Biochemist: The target is the divalent-cation tolerance protein CutA: MTDLVLVLSTAASAEEGLGIGRRLVEERLAACVSVVPSARSVYLWEGELQEADEALLMIKTRRDRYPDLARRIQELHSYSVPEIVAVSIDSGAPAYVDWVRQTVAPGGGEPSL

The starting nanobody, numbered sequentially like the target, is: QVQLVESGGGMVQPGGSLRLSCAASGFTFSYSRMSWVRRAPGKGPEWVSDINHDGTLTWYADSVKGRFTISRDNAKNTLYLQMNSLKPEDTALYYCARRAFRGGKSYDHWGQGTQVTVSS

Structure prediction before any mutation:
Amino acid sequence: MTDLVLVLSTAASAEEGLGIGRRLVEERLAACVSVVPSARSVYLWEGELQEADEALLMIKTRRDRYPDLARRIQELHSYSVPEIVAVSIDSGAPAYVDWVRQTVAPGGGEPSL
Amino acid sequence: QVQLVESGGGMVQPGGSLRLSCAASGFTFSYSRMSWVRRAPGKGPEWVSDINHDGTLTWYADSVKGRFTISRDNAKNTLYLQMNSLKPEDTALYYCARRAFRGGKSYDHWGQGTQVTVSS
Repeated sequence: MTDLVLVLSTAASAEEGLGIGRRLVEERLAACVSVVPSARSVYLWEGELQEADEALLMIKTRRDRYPDLARRIQELHSYSVPEIVAVSIDSGAPAYVDWVRQTVAPGGGEPSL
Repeated sequence: QVQLVESGGGMVQPGGSLRLSCAASGFTFSYSRMSWVRRAPGKGPEWVSDINHDGTLTWYADSVKGRFTISRDNAKNTLYLQMNSLKPEDTALYYCARRAFRGGKSYDHWGQGTQVTVSS
């Protein structure tokens, strides 16, 4: 079990997704953001079936940075309610896991809620 | 039926103030990110300001920072724009808009707009 998470988020376009990803990496909230430029999303909203072309962000970071990272995504995002979900990384290649740990800035302590 | 109804526009001299209101109905207002967008004569739409669902985050175009304040009252389903230090360049039809939940569209509903005219 690692202390890493994969955070999934969607953006209205690859350009928006890359813009968000660059900021997260520059600010050391994430070690790496991969942007998959074409995702087709299907969902219900206000009782109606919706479809949208989006970009998918795959964000690698430490679990302890998730609260700050999620807040930062909300600040940068254009959506009303951005999709931001974390999945635990159970295992990874040791050198890669260590690189992520070292690259992401330490948490500033968790001021609660 | 989603409805957005703007009010509070009018004619003012440069340096004056106005407060715009937008009455929202037909949706859960407290779940929505809301925008003010303006259209000056002969120009396309220009984004002015956003506010998130609970008002904890606000965003402003550079041209209005420090002069305009967006706010909301979720108990009254109302969006506001306080406009101070108005300039002739602020003359426009001002729209209340709801941001799309997600996807490539920026906005999924618009009001009819309220006219703001700043002139001597």

Structural biologist: Every structure and binding outcome here is computed rather than measured.

Biochemist: The first trial makes the binder swaps R98E and R99S in CDR3. What happens to binding?

Structural biologist: R98 forms a salt bridge with target E46, and the backbone of R99 hydrogen-bonds to target S80. Predicted binding decreases sharply. No reliable pose emerges, plausibly because the new glutamate repels E46, though either swap could contribute.

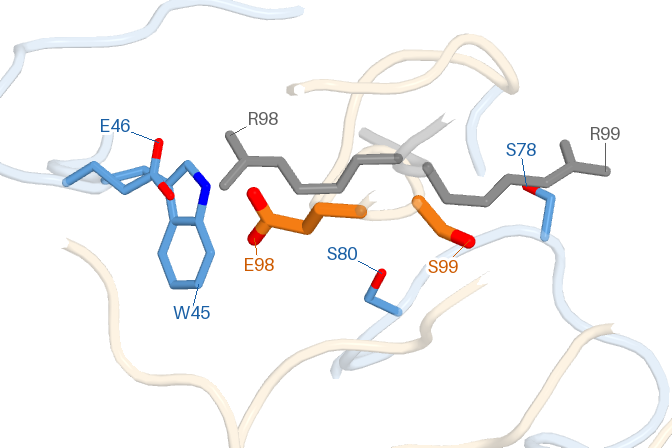
Binder swaps R98E and R99S near target W45, E46, S78 and S80, with old side chains gray, new ones orange and target residues blue. These views use one predicted model apiece and draw its polar contacts as dashes; only those that persist from model to model count as bonds in the text.

Biochemist: Would R33K with R102H be a gain or a loss?

Structural biologist: R33, in CDR1, contacts target H77, S78 and S80. R102 lies against target Y43 and Y79, hydrogen-bonds to T10, and pairs with E54 and E83. A large predicted loss. The pose is uncertain; a short, mostly neutral histidine probably cannot sustain those salt bridges.

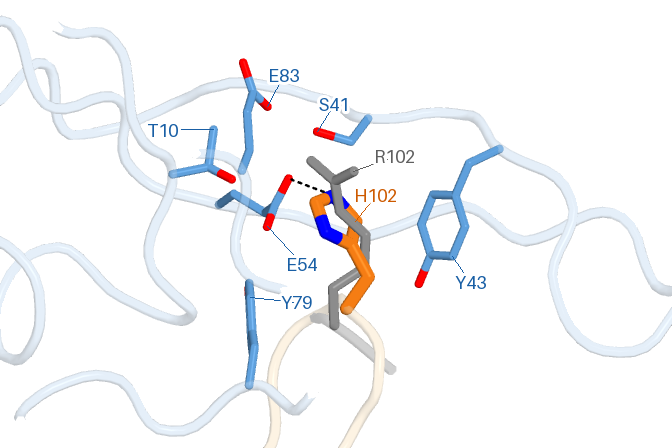
Binder swap R102H near target Y43, E54, Y79 and E83.

Biochemist: What is expected of R33H with G103F?

Structural biologist: R33 hydrogen-bonds to the backbone of target H77, and G103 uses its own backbone to bond with target Y79. Binding is likely much impaired, with no dependable pose. Histidine may lack the reach, or phenylalanine may crowd the loop.

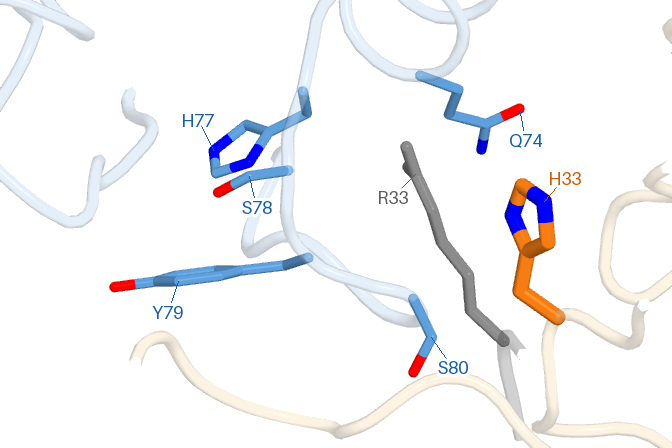
Binder swap R33H near target H77, S78, Y79 and S80.

Biochemist: Do A100P and S106E cost us anything?

Structural biologist: The backbone of A100 hydrogen-bonds to target S80, while S106 has no consistent partner. Yes, predicted binding weakens. The pose is unresolved, but proline lacks an amide hydrogen and could disturb that backbone pairing.

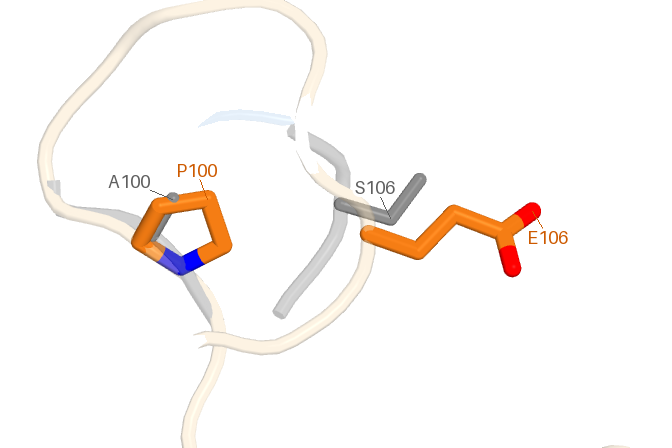
Binder swaps A100P and S106E, with no target residue near enough to draw.

Biochemist: What happens with L57K and G104Y?

Structural biologist: L57, in CDR2, rests against Q74 and E75 on a target helix, and G104 grazes target A12 and D53. Predicted binding decreases, leaving no trustworthy pose. Lysine may fit the helix poorly despite the nearby glutamate, or tyrosine may be too bulky.

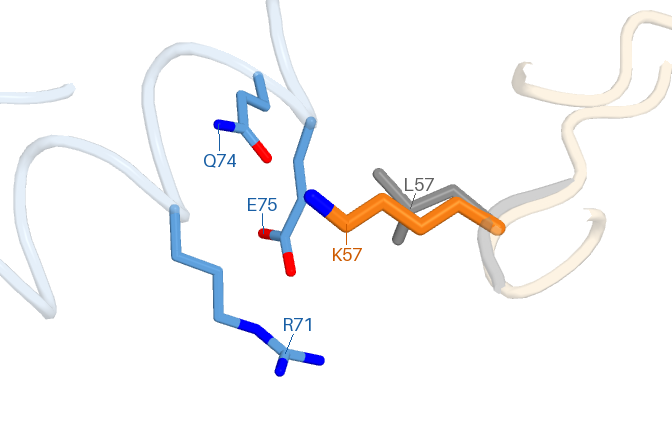
Binder swap L57K, overlaid on the earlier pose, near target R71, Q74 and E75.

Biochemist: Is R33K with L57I a gain or a loss?

Structural biologist: R33 meets the target's H77 to S80 loop, and L57 its helix. A predicted gain, making this the baseline, the design that subsequent swaps build on. K33 hydrogen-bonds to the backbones of target H77, S78 and Y79, suggesting that its ammonium group suits clustered carbonyls, while I57 keeps the helix contacts. Binder Y31 now meets target W45, although binder R102 loses target T10 and E83. Neither swap earns sole credit.

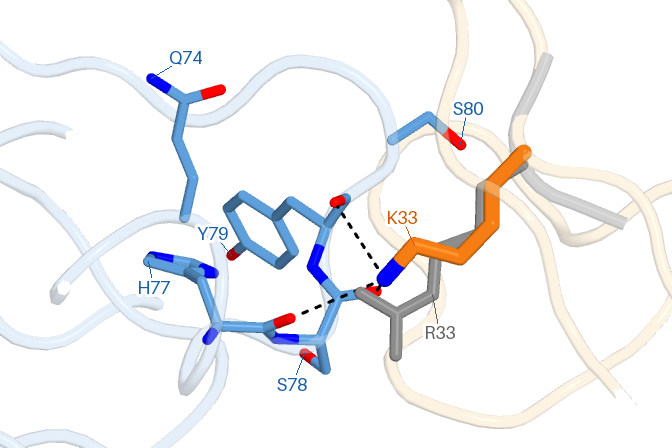
Binder swap R33K near target H77, S78, Y79 and S80.

Biochemist: How should Y31K with S32T compare with that baseline?

Structural biologist: Y31 leans on target W45, and S32 brushes target S80. Binding is likely impaired. Both replacements make only glancing contact, and binder K33 loses two hydrogen bonds. Losing the packing against W45 may loosen CDR1.

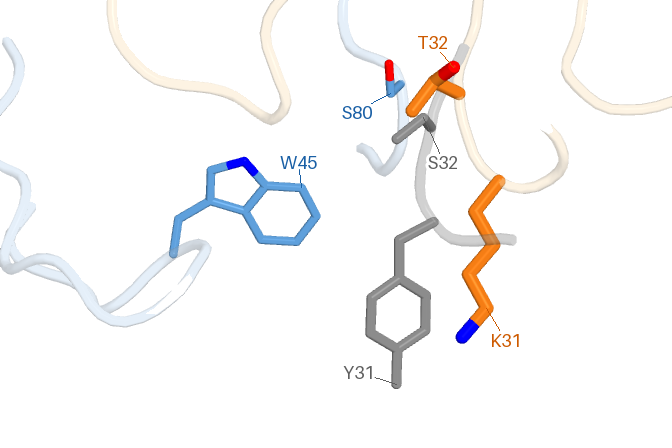
Binder swaps Y31K and S32T near target W45 and S80.

Biochemist: Is there a cost to T56A with I57E?

Structural biologist: The backbone of T56 bonds to target R71, and I57 sits against target Q74 and E75. Yes, a heavy predicted cost. No convincing pose remains, perhaps because the new glutamate repels E75.

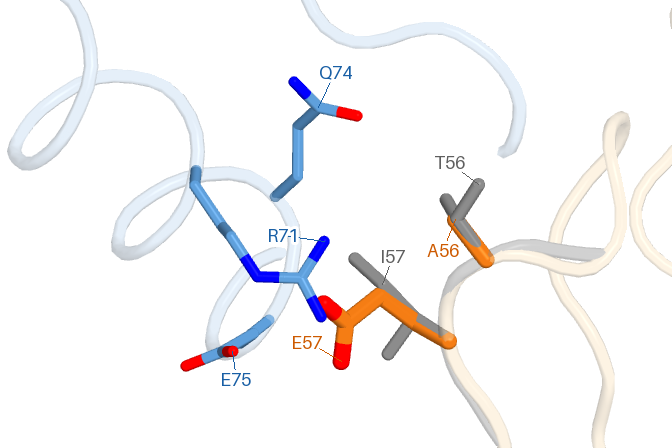
Binder swaps I57E and T56A, overlaid on the earlier pose, near target R71, Q74 and E75.

Biochemist: What do K33N and N52S do to binding?

Structural biologist: K33 bonds along the target's H77 to S80 loop, while N52 only skims target Q74. Predicted binding falls steeply. The placement is uncertain; neutral, shorter asparagine probably cannot reproduce lysine's bonds.

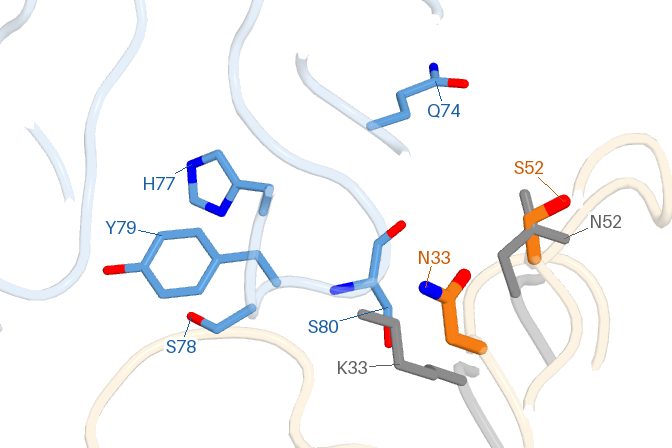
Binder swaps K33N and N52S near target Q74 and H77 through S80.

Biochemist: Gain or loss for F101V with R102Y?

Structural biologist: F101 nestles against target Y43, W45 and V81, and R102 pairs with target E54. A large predicted loss, without a settled pose. Valine offers less hydrophobic surface and tyrosine no positive charge, so both could hurt.

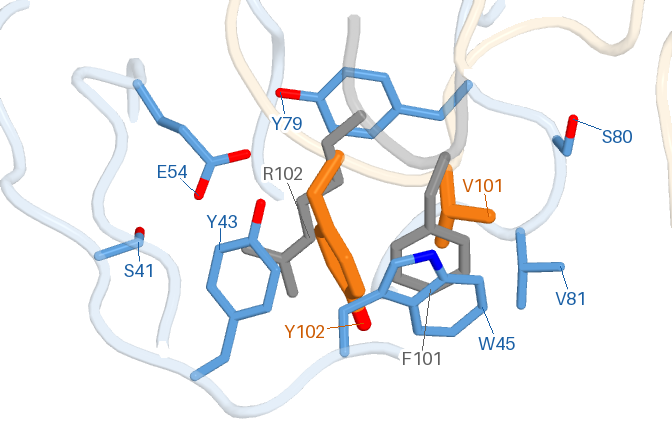
Binder swaps R102Y and F101V near target Y43, W45, E54 and V81.

Biochemist: What is the expectation for Y31L with R102K?

Structural biologist: Y31 contacts target W45, while R102 contacts target Y43, Y79 and E54. Binding is likely comparable to the baseline, which stays. L31 lies against target W45 and V81, and K102 preserves the packing and salt bridge. Apparently, similar chemistry suffices here.

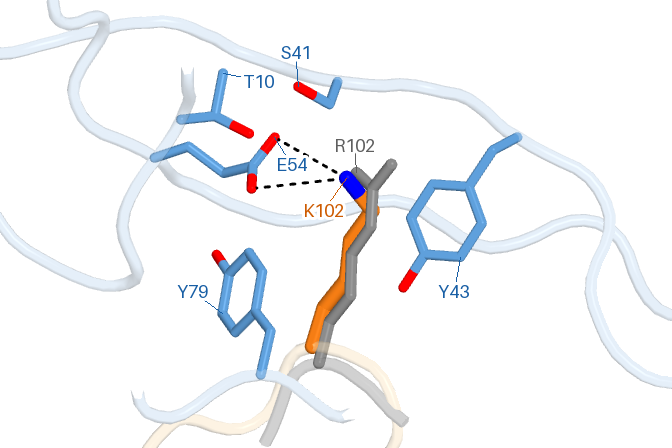
Binder swap R102K near target Y43, E54 and Y79.

Biochemist: Do A100L and F101W cost anything?

Structural biologist: A100 grazes target S80, and F101 covers target Y43, W45 and V81. Yes, predicted binding drops. L100 adds little contact, and W101 picks up packing against S80 but loses Y43. The larger ring may fit this patch less well.

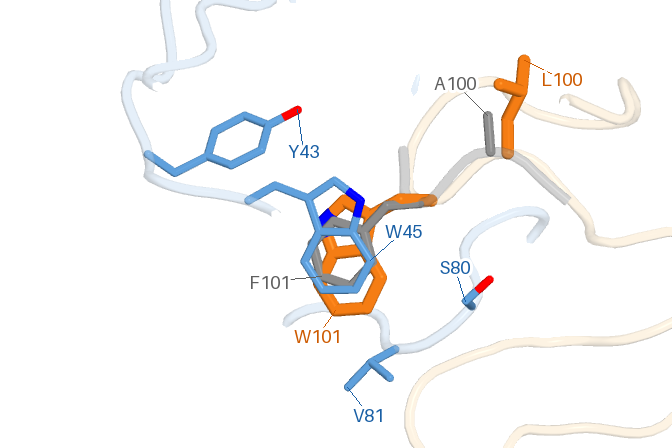
Binder swaps F101W and A100L near target Y43, W45, S80 and V81.

Biochemist: What happens with H53Y and T56S?

Structural biologist: H53 lightly touches target Q74, S80 and V81, and T56 bonds to target R71. Predicted binding increases, and both swaps join the baseline. Y53 hydrogen-bonds to Q74 and rests on V81, while S56 keeps the backbone bond. Tyrosine's longer reach may help, though its effect is not isolated.

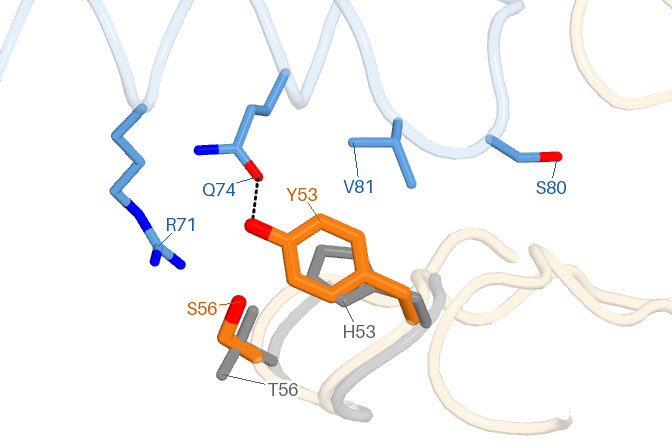
Binder swaps H53Y and T56S near target R71, Q74, S80 and V81.

Biochemist: Would F27L with S30N, in CDR1, be a gain or a loss?

Structural biologist: F27 scarcely reaches target E46, and S30 has no stable contact. A large predicted gain, so both carry forward. The new residues add no contacts themselves, but binder T28 now lies against target W45 and hydrogen-bonds to E46, while binder Y53 loses its bond to target Q74. CDR1 may settle differently, making the benefit indirect.

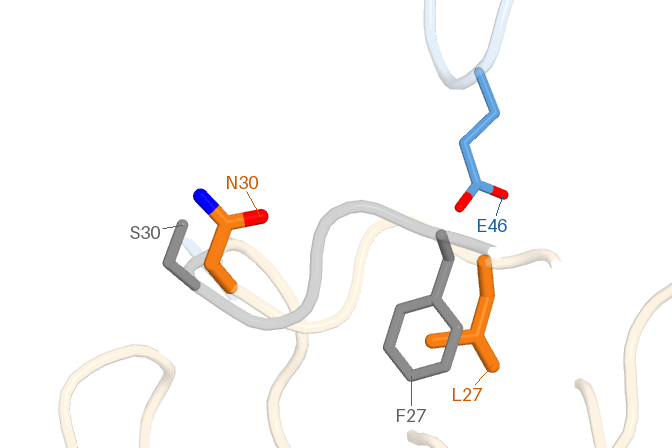
Binder swaps F27L and S30N near target E46.

Biochemist: How should Y31V with S32H fare against this baseline?

Structural biologist: Y31 lies across target W45 and V81, and S32 brushes target W45 and S80. Binding is likely much impaired, and the pose is unclear. Valine may be too short to span the patch, or histidine may crowd it.

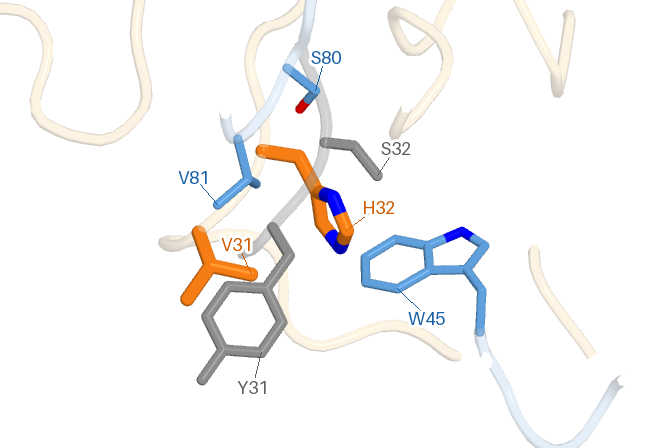
Binder swaps Y31V and S32H near target W45, S80 and V81.

Biochemist: Does S56M with F101P cost us binding?

Structural biologist: S56 bonds to target R71, and F101 supplements its ring contacts with a backbone bond to target S80. Yes, the predicted loss is severe. No reliable pose emerges, plausibly because proline removes both the aromatic ring and the amide hydrogen.

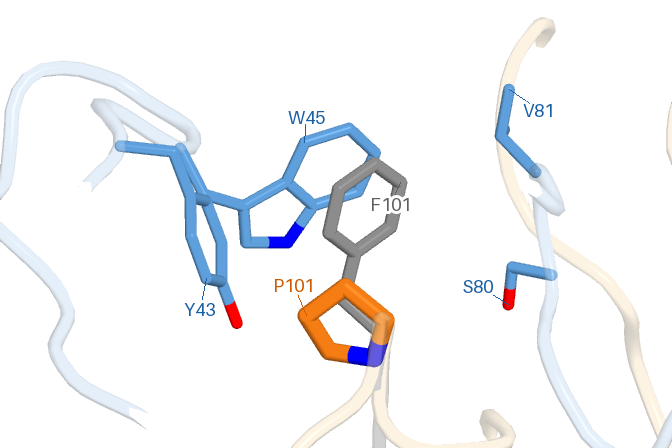
Binder swap F101P near target Y43, W45, S80 and V81.

Biochemist: What happens with F101M and G104A?

Structural biologist: F101 contacts target Y43, W45, S80 and V81, while G104 skims target A12, S78 and Y79. Predicted binding decreases greatly. M101 retains only W45 and V81, A104 grazes A12, and binder Y31 loses its packing. Flexible methionine may replace a flat ring poorly, or the loop may need glycine.

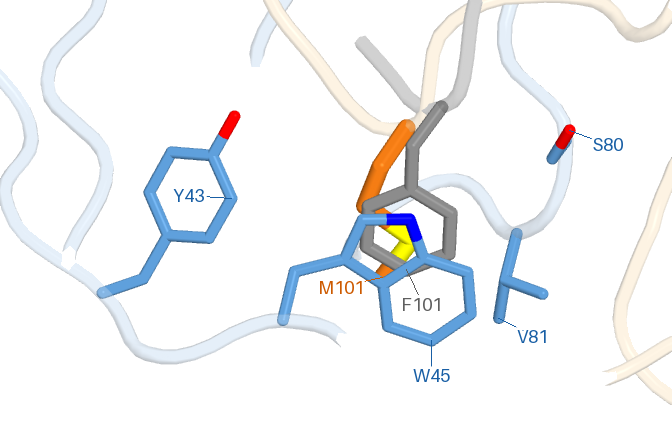
Binder swap F101M near target Y43, W45, S80 and V81.

Biochemist: Is S56G with R102G a gain or a loss?

Structural biologist: S56 bonds to target R71, and R102 engages target Y43, Y79 and E54. A large predicted loss, with no credible pose. Glycine supplies neither packing nor charge, and both loops may become floppier.

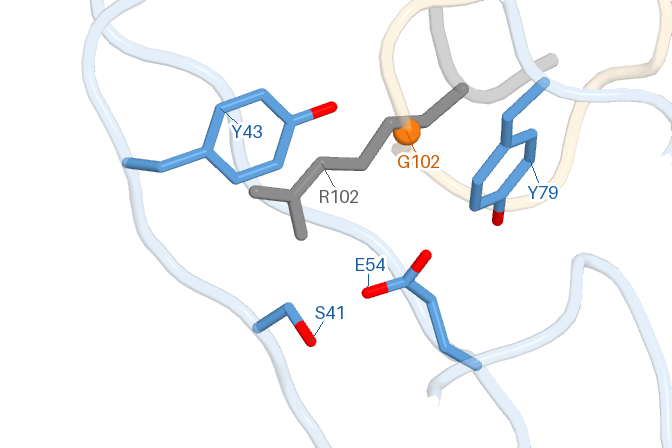
Binder swap R102G near target S41, Y43, E54 and Y79.

Biochemist: Which design comes out best overall?

Structural biologist: The one carrying F27L, S30N, R33K, H53Y, T56S and L57I, predicted to bind far better than the start: QVQLVESGGGMVQPGGSLRLSCAASGLTFNYSKMSWVRRAPGKGPEWVSDINYDGSITWYADSVKGRFTISRDNAKNTLYLQMNSLKPEDTALYYCARRAFRGGKSYDHWGQGTQVTVSS

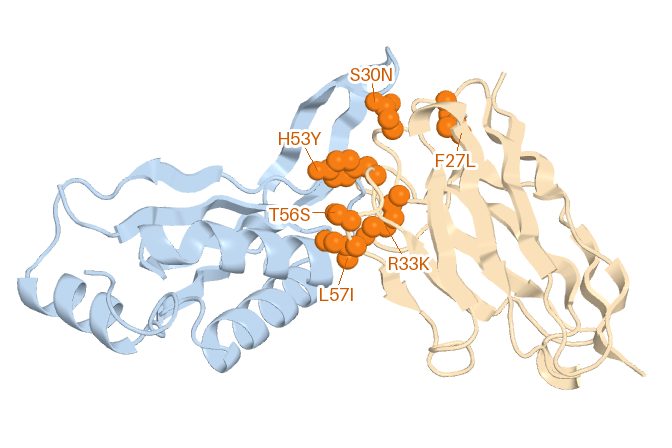
The final complex, with the target pale blue, the binder pale orange and side chains that differ from the start as orange spheres.

Biochemist: So what does this target want from a binder?

Structural biologist: The predictions favor covering target Y43, W45 and V81 with phenylalanine at binder position 101, supported by tyrosine or leucine at 31 and tyrosine at 53. They favor long, positive side chains on the binder: lysine at 33 for the target's H77 to Y79 backbone, arginine at 98 for target E46, and arginine or lysine at 102 for target E54. Binder I57, W59 and the backbone at 56 hold the target helix, while binder T28 engages target W45 and E46.

Because the swaps come in pairs, individual preferences remain inferences. Still, the predictions argue against acidic residues facing target E46 or E75, proline at binder 100 or 101, replacing binder F101, and giving up the positive charge at binder 33 or 102.